# Fitting a nanobody to a DUF4314 protein

The site on this DUF4314 domain-containing protein from Eubacteriales posed a mixed chemical problem: isoleucines and exposed glycine backbone lay among lysines, arginines and acidic residues. A binder had to cover the greasy parts without stranding charges away from water.

Target: MAGWKTQAEVAAIRKRYPAGSRIELDYMNEQGMPPGLKGIVKSVDDAGQLHMIWENGRSLALVPGADRFHRLPEPQAEKEAGKEAETEEIER

Starting nanobody: QVQLQESGGGLVQPGGSLRLSCAASGDLSNVIAMGWYRQAPGHQRELVAVKTSLGSTLYTESVKGRFTISRDNARKMVYLQMNSLKPEDTAVYYCNALVLVGSGSSTDTRDYWGQGTQVTVSS

Computed backbone of the complex, before any changes:
């Protein structure tokens, strides 16, 4: 049965994609929903669908198993800036 | 309950800048994201920018590179710096807070809205 999920599967989806998670779309069979589109998880419903805030203004939900997508890491790039000096420090 | 009050709207010439402010009050412990939406006459309310408690941001394509959302947690403020303004940016701008609700699930959320502030970009 496409689209039906067990309570255990829904709980796993909720744990993996908490509200506020950043998502990149890989595939959705819908015009105007290109790969690479970014969004934020607004909620996960009792059917395991992810309700989204999309950067293109659409509100289409993600259906795990039918749509393809992945969670992006949270912003931490400012702490990695300290690595840029290793080669320059030796030469200069 | 969360209360939101916008300020900083006004009339500006094309190419100008404005900074919108949103003062948040009430129970802010479960706010997961704050953002800005806008609505022009005859149009649906649309996303402008959102920033999550974890630091992620989204911007609608038409404002990328021109608008910047930021937060001041100590003052409980959210800002929208709007540069290089265009006539198509004319709208009422609404502050939004997305808040976790309920006692058993971190996945249920509710939107809270301010009353809006008018931005008019006119030559």
């Amino acid at each position: 049965m496409a689209g039906w999920k067990t309570q255990a599967e829904v709980a796993a989806i909720r744990k993996r994609y908490p509200a506020g998670s950043r998502i990149e779309l890989d595939y959705m069979n819908e015009q105007g929903m290109p790969p690479g589109l970014k969004g934020i998880v607004k909620s996960v419903d009792d059917a395991g669908q992810l309700h989204m805030i999309w950067e293109n203004g659409r509100s289409l939900a993600l259906v795990p198993g039918a749509d393809r997508f992945h969670r992006l890491p949270e912003p931490q790039a400012e702490k990695e800036a300290g690595k840029e000096a290793e080669t320059e420090e030796i030469e200069r | 309950q969360v209360q939101l009050q916008e300020s900083g709207g006004g009339l500006v010439q094309p190419g100008g800048s404005l900074r919108l402010s949103c003062a948040a009050s009430g129970d802010l412990s479960n706010v997961i994201a704050m953002g800005w939406y806008r609505q022009a006459p005859g149009h649906q309310r649309e996303l402008v920018a959102v920033k999550t408690s974890l630091g992620s941001t989204l911007y609608t394509e038409s404002v990328k590179g021109r608008f910047t959302i930021s937060r001041d947690n100590a003052r409980k403020m959210v800002y929208l710096q709007m540069n290089s303004l265009k006539p198509e940016d004319t709208a009422v701008y609404y502050c939004n807070a997305l808040v976790l609700v309920g006692s058993g699930s971190s996945t249920d959320t509710r939107d809270y809205w301010g009353q809006g502030t008018q931005v008019t970009v006119s030559s």

Numbering runs sequentially along each chain, without an antibody scheme. Every structure and change in binding described here was predicted, not measured. Each round made replacements in the template, the best design so far, and was compared with it.

## CDR2 and CDR3 across the target's strands

Round 1 made Thr52 to Ser, Leu98 to Ile, Ser106 to Ile and Thr109 to Gln. On the target, Thr52 had rested on Gly20 and Ile40, Leu98 on Lys42; Ser106 had grazed Ala19, and Thr109 had hydrogen-bonded to the Lys42 backbone. The variant ranked higher and became the template. In a shifted pose, Ser52 added a hydrogen bond to the target's Gly20 backbone, Ile98 reached Ile53, and Gln109 bonded to Lys42 and Ser43. Any of these might have helped.

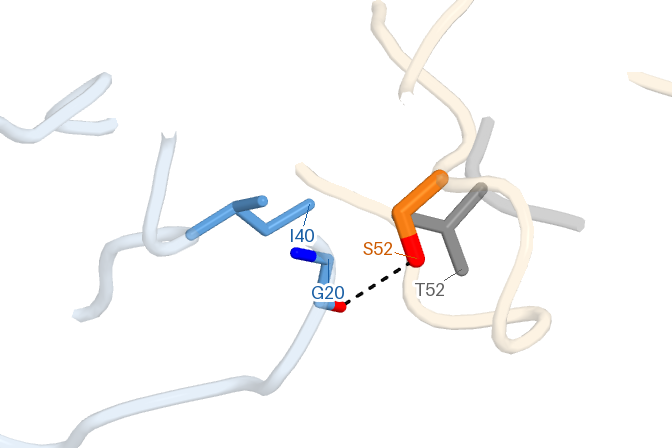
Thr52 to Ser beside target Gly20 and Ile40, with the old side chain gray, the new one orange and target residues blue. Throughout, dashed lines are the polar contacts of just the one model drawn; the text follows the consensus of the predictions, so the two can differ.

Round 2 combined Ile32 to Phe, Leu54 to Asp, Ser56 to Leu and Ser105 to His. The old residues had met, respectively, target Ala19 and Lys42; Gly20, Ser21 and Glu74; Arg22 and Ile40; and Arg14. This ranked far lower, with no reliable pose. Charge repulsion between Asp54 and target Glu74 was one possible cause.

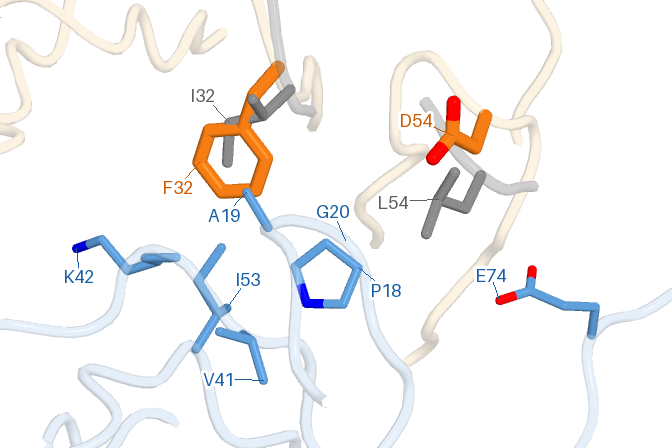
Ile32 to Phe and Leu54 to Asp near target Ala19, Lys42 and Glu74.

Round 3 returned Ile106 to Ser and Gln109 to Thr. Ile106 had skimmed target Asp46, while Gln109 had hydrogen-bonded to Lys42 and Ser43. It ranked higher and was carried forward. Ser106 still skimmed Asp46, and Thr109 simply leaned on Lys42, so the glutamine's bonds seemed dispensable. Only Ser52 and Ile98 now differed from the start.

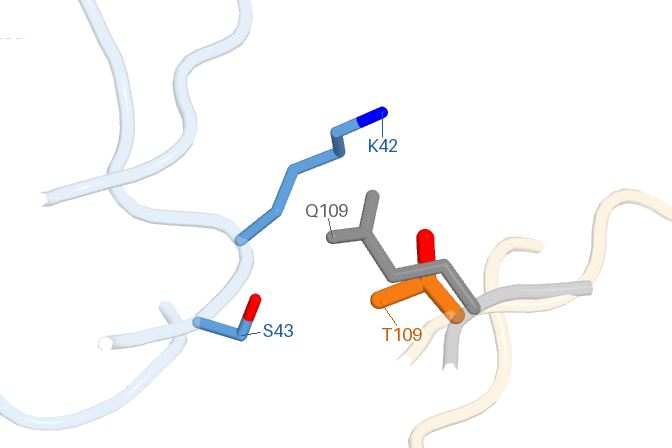
Gln109 to Thr by target Lys42 and Ser43, with the old binder overlaid on the new pose.

Round 4 paired Ser53 to Thr with Leu58 to Ser. Ser53 had no stable contact; Leu58 had covered target Lys38, Gly39, Ile40, Ile53 and Glu55. The pair ranked much lower. Thr53 made no lasting contact either, and Ser58 kept only Ile40, suggesting that lost hydrophobic coverage was the cost.

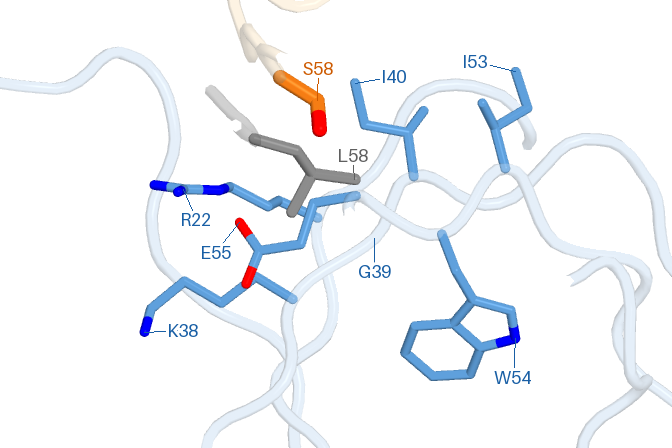
Leu58 to Ser over target Lys38, Gly39, Ile40, Ile53 and Glu55.

Round 5 brought Ser52 to Thr, Gly104 to Asn, Ser105 to Glu and Thr107 to Asp. Ser52 had bonded to target Gly20, Gly104 had no steady partner, Ser105 had brushed Asp46, and Thr107 had brushed Arg14, Ser43 and Val44. The ranking fell sharply. Thr52 kept its bond and Asp107 gained a salt bridge to target Arg14, but binder Val50 lost target Ile53. Lost packing, or Glu105 near target Asp46, may have outweighed the new bridge.

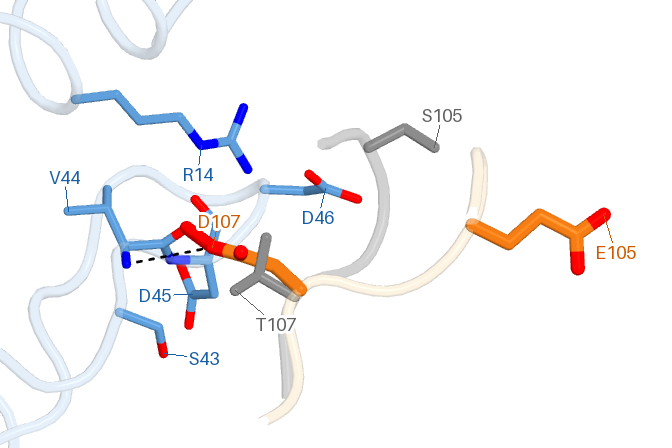
Thr107 to Asp and Ser105 to Glu near target Arg14, Ser43 and Asp46.

## Around the target's Arg22 and Ile40

In round 6, Ser56 to Ile accompanied Ser105 to Lys. Ser56 had lain against target Arg22 and Ile40, and Ser105 had just reached Asp46. This ranked far below the template. Ile56 added target Glu74, but the pose moved, separating binder Leu54 from Glu74 and Leu58 from Ile53. The extra bulk may have displaced its neighbors, while Lys105 sat near the like-charged target Arg14.

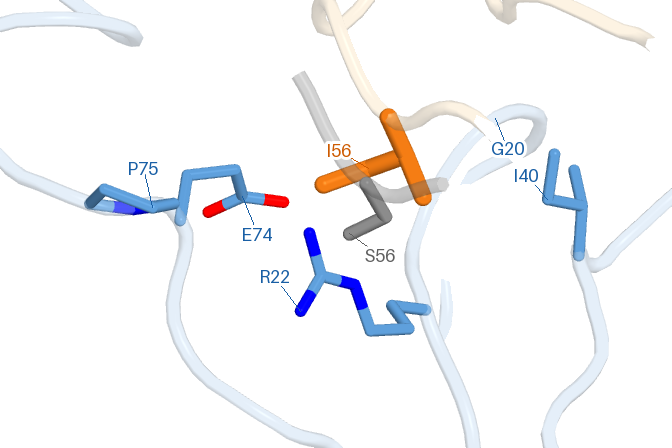
Ser56 to Ile among target Arg22, Ile40 and Glu74.

Round 7 tried Ile32 to Trp and Val50 to Tyr, where Ile32 had touched target Ala19 and Lys42, and Val50 had touched Ile53. The result ranked much lower. The nanobody bound in a different pose, with Trp32 on target Lys38 through Ile40, Trp54 and Glu55, and Tyr50 hydrogen-bonded to Arg22. The rings probably could not fit the earlier arrangement.

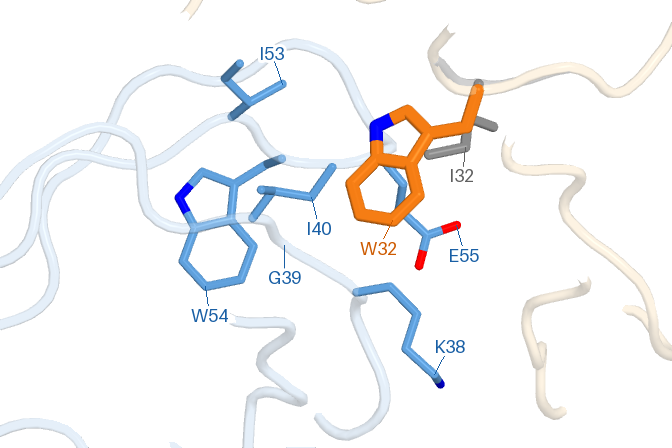
Ile32 to Trp near target Ile40, Trp54 and Glu55, with the old binder overlaid on the new pose.

Round 8 made Ile32 to Val and Leu58 to Ile. Ile32 had sat on target Ala19 and Lys42, and Leu58 on the patch around Ile40 and Ile53. Ranking higher, this became the template. Both new residues kept those partners, while binder Val50 gained target Ile40 and Thr57 formed a backbone hydrogen bond to Arg22. The compact, β-branched side chains perhaps seated CDR2 better, though neither was tested alone.

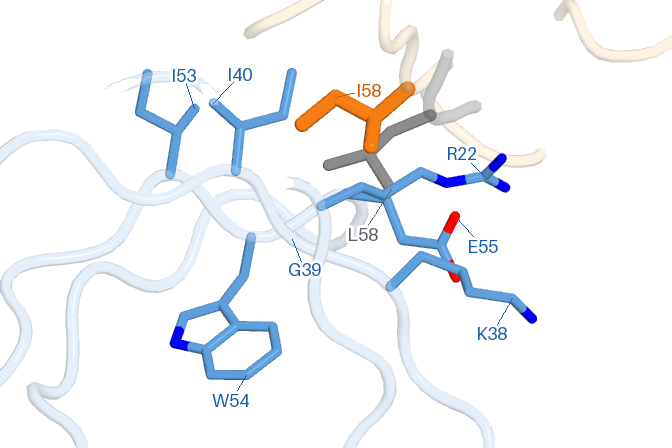
Leu58 to Ile against target Gly39, Ile40 and Ile53.

## The CDR2 turn and the CDR3 edge

Round 9 joined Ser52 to Thr with Gly55 to Ile. Ser52 had bonded to target Gly20, and Gly55 had grazed Pro75. The design ranked far lower and yielded no trustworthy pose. Glycine permits turn geometries that isoleucine resists, which may have mattered.

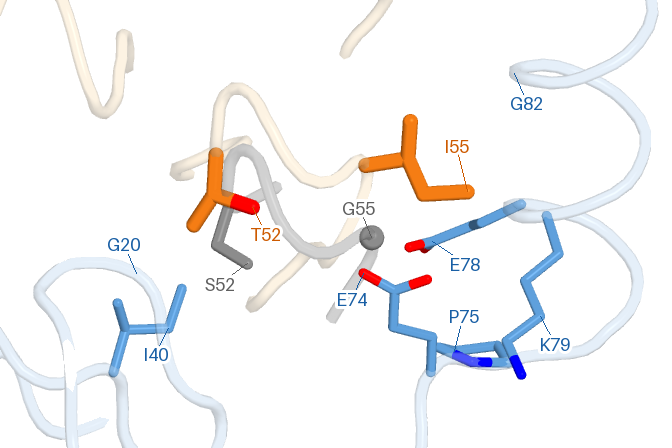
Ser52 to Thr and Gly55 to Ile near target Gly20, Ile40 and Pro75.

Round 10 made Ser52 to Gly, Leu54 to Phe, Ile58 to Gln and Ser106 to Gly. Ser52 and Leu54 had shared target Gly20, Ile58 had covered the Ile40 patch, and Ser106 had by now bonded to Arg14. A steep drop in rank followed, and the pose was uncertain. Removing hydrogen-bonding hydroxyls while making position 58 polar plausibly cost too much.

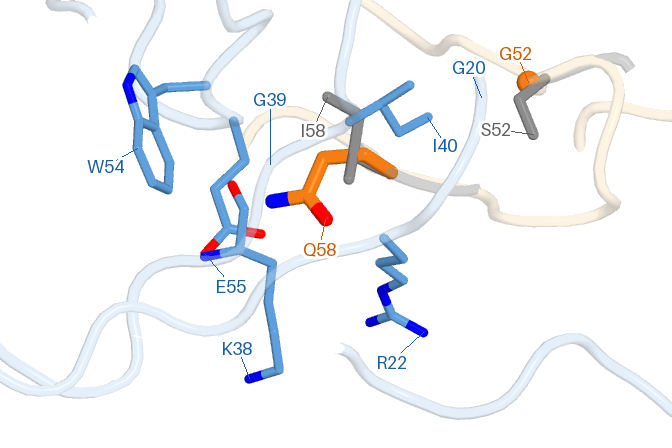
Ile58 to Gln and Ser52 to Gly near target Gly20 and Ile40, with the variant overlaid on the earlier pose.

Round 11 combined Val32 to Phe, Leu54 to Asp, Ser56 to Thr and Ile98 to Gly. Their respective target partners had included Ala19, Glu74, Arg22 and Ile53. This ranked much lower, again without a dependable pose. Phe32 and Asp54 recurred from round 2, making them suspects, although Gly98 also removed a hydrophobic side chain.

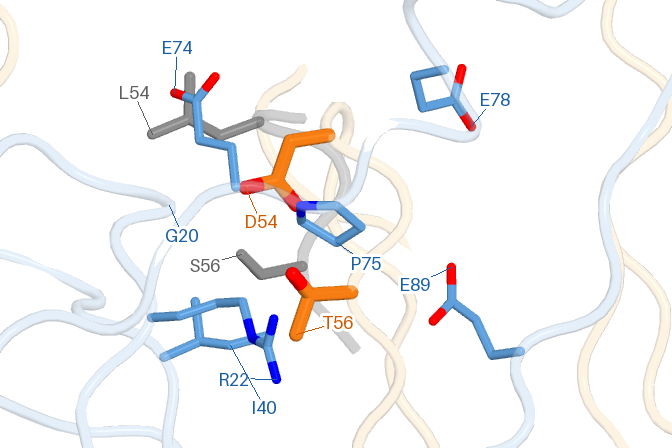
Leu54 to Asp and Ser56 to Thr near target Gly20, Arg22 and Glu74.

Round 12 tested Gly55 to Ile with Thr57 to Phe. Gly55 had lightly met target Pro75, and Thr57's backbone had bonded to Arg22. The variant landed far lower in rank. Ile55 packed against Pro75, but Phe57 only grazed Arg22, and the shifted pose pulled binder Val32 off target Lys42. The added bulk may have distorted the turn.

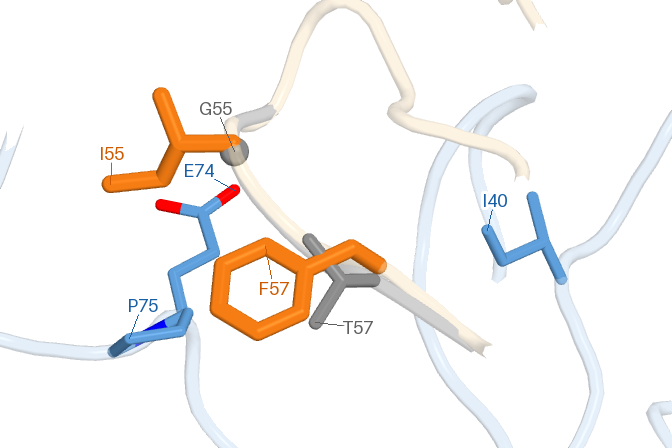
Thr57 to Phe and Gly55 to Ile by target Ile40, Glu74 and Pro75.

Round 13 coupled Ser52 to Thr with Thr107 to Leu. Ser52 had bonded to target Gly20; Thr107 had rested on Asp45, its backbone bonded to Ser43. It ranked far lower. Thr52 retained its bond, but Leu107 made only glancing contacts, and as the pose slid, binder Val32 lost target Lys42 and Val50 lost Ile53. Leucine may have suited this polar edge poorly.

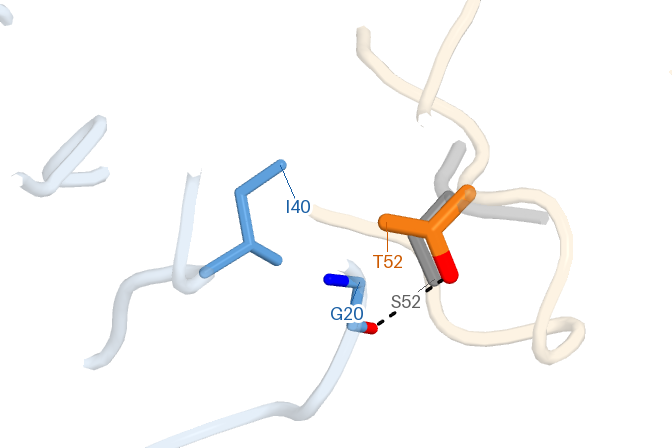
Ser52 to Thr beside target Gly20 and Ile40.

Round 14 made Ser52 to Thr and Leu54 to Asn, both at residues that had contacted target Gly20, with Leu54 also on Ser21 and Glu74. The pair ranked much lower. In a shifted pose, Thr52 kept only target Ile40 and Asn54 only Glu74. Leaving Gly20 uncovered was the likely cost.

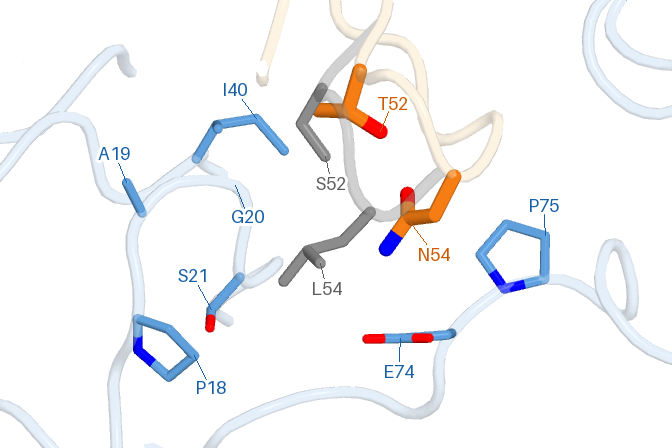
Leu54 to Asn and Ser52 to Thr around target Gly20, Ser21, Ile40 and Glu74.

Round 15 introduced Thr57 to Arg, Tyr59 to Lys, Ser106 to Lys and Thr107 to Phe. Thr57, Ser106 and Thr107 had hydrogen-bonded to target Arg22, Arg14 and Ser43, respectively, and Tyr59 had brushed Glu55. The ranking plunged, with no credible pose. New positive charges near the target's arginines may have been repelled.

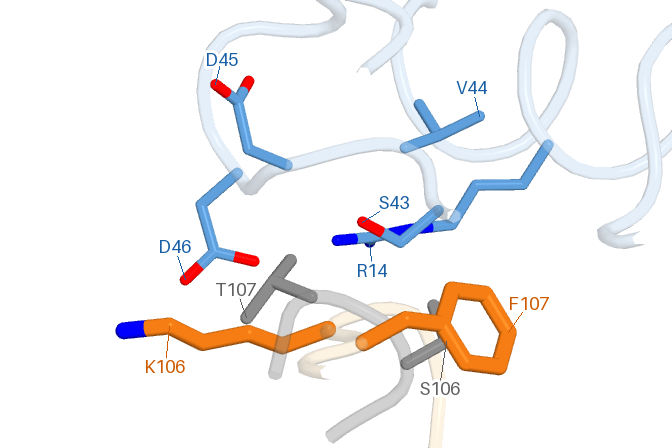
Thr107 to Phe and Ser106 to Lys near target Arg14, Ser43 and Asp45, with the variant overlaid on the earlier pose.

Round 16 made Val32 to Leu and Ser56 to Val. Val32 had touched target Ala19 and Lys42, and Ser56 had touched Arg22. This ranked far lower. Leu32 kept its partners and Val56 added target Ile40 and Glu74, but the pose shifted: binder Thr57 lost its bond to target Arg22, and Ile58 left Lys38 and Gly39. As in round 6, a larger residue at 56 may have pried CDR2 away.

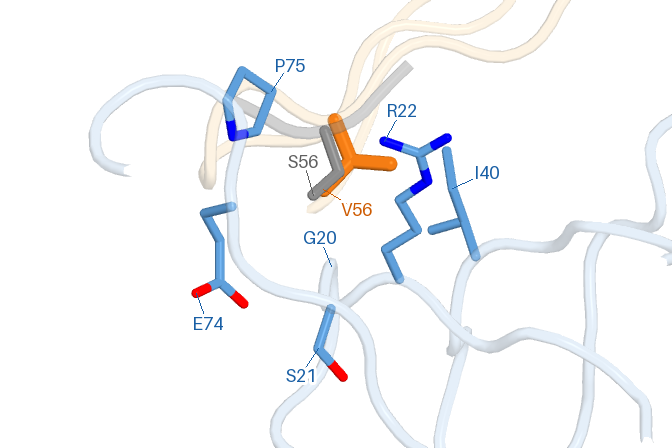
Ser56 to Val among target Arg22, Ile40 and Glu74.

## What the surface wants

The round 8 template was the best overall and ranked far higher than the start, with a confidently predicted interface. It carried Ile32 to Val, Thr52 to Ser, Leu58 to Ile and Leu98 to Ile.

Final nanobody: QVQLQESGGGLVQPGGSLRLSCAASGDLSNVVAMGWYRQAPGHQRELVAVKSSLGSTIYTESVKGRFTISRDNARKMVYLQMNSLKPEDTAVYYCNAIVLVGSGSSTDTRDYWGQGTQVTVSS

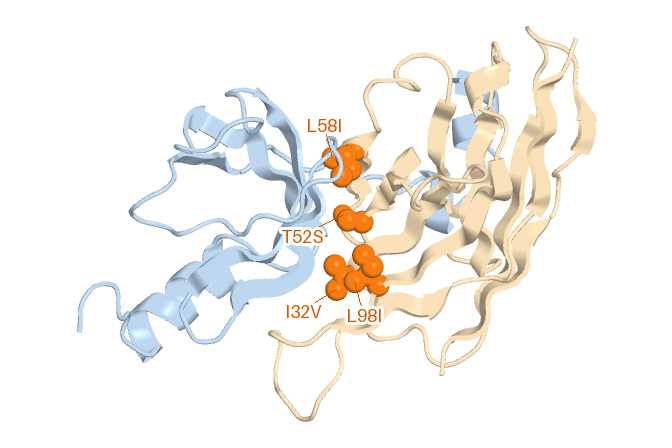
The final complex, with the target pale blue, the binder pale orange and side chains that differ from the start as orange spheres.

The predictions favored compact aliphatic residues: binder Val50, Ile58 and Ile98 over the target's Ile40 and Ile53 patch, Val32 against Ala19 and Lys42, and Leu54 over Gly20. They favored small residues in the CDR2 turn, with Ser52 bonding to the target's Gly20 backbone and Gly55 and Ser56 apparently leaving room for Thr57's backbone to reach Arg22. At the rim, binder Ser106 and Thr107 bonded to target Arg14 and Ser43, while binder Lys51 and Lys64 paired with target Glu88 and Glu55.

They disfavored designs with aromatics at binder position 32, polar residues at 54 or 58, bulk at 55 through 57, or new charges at 105 through 107. Because replacements always came in groups, these preferences remain inferences, but preserving the close fit of CDR2 generally ranked above reaching for extra contacts.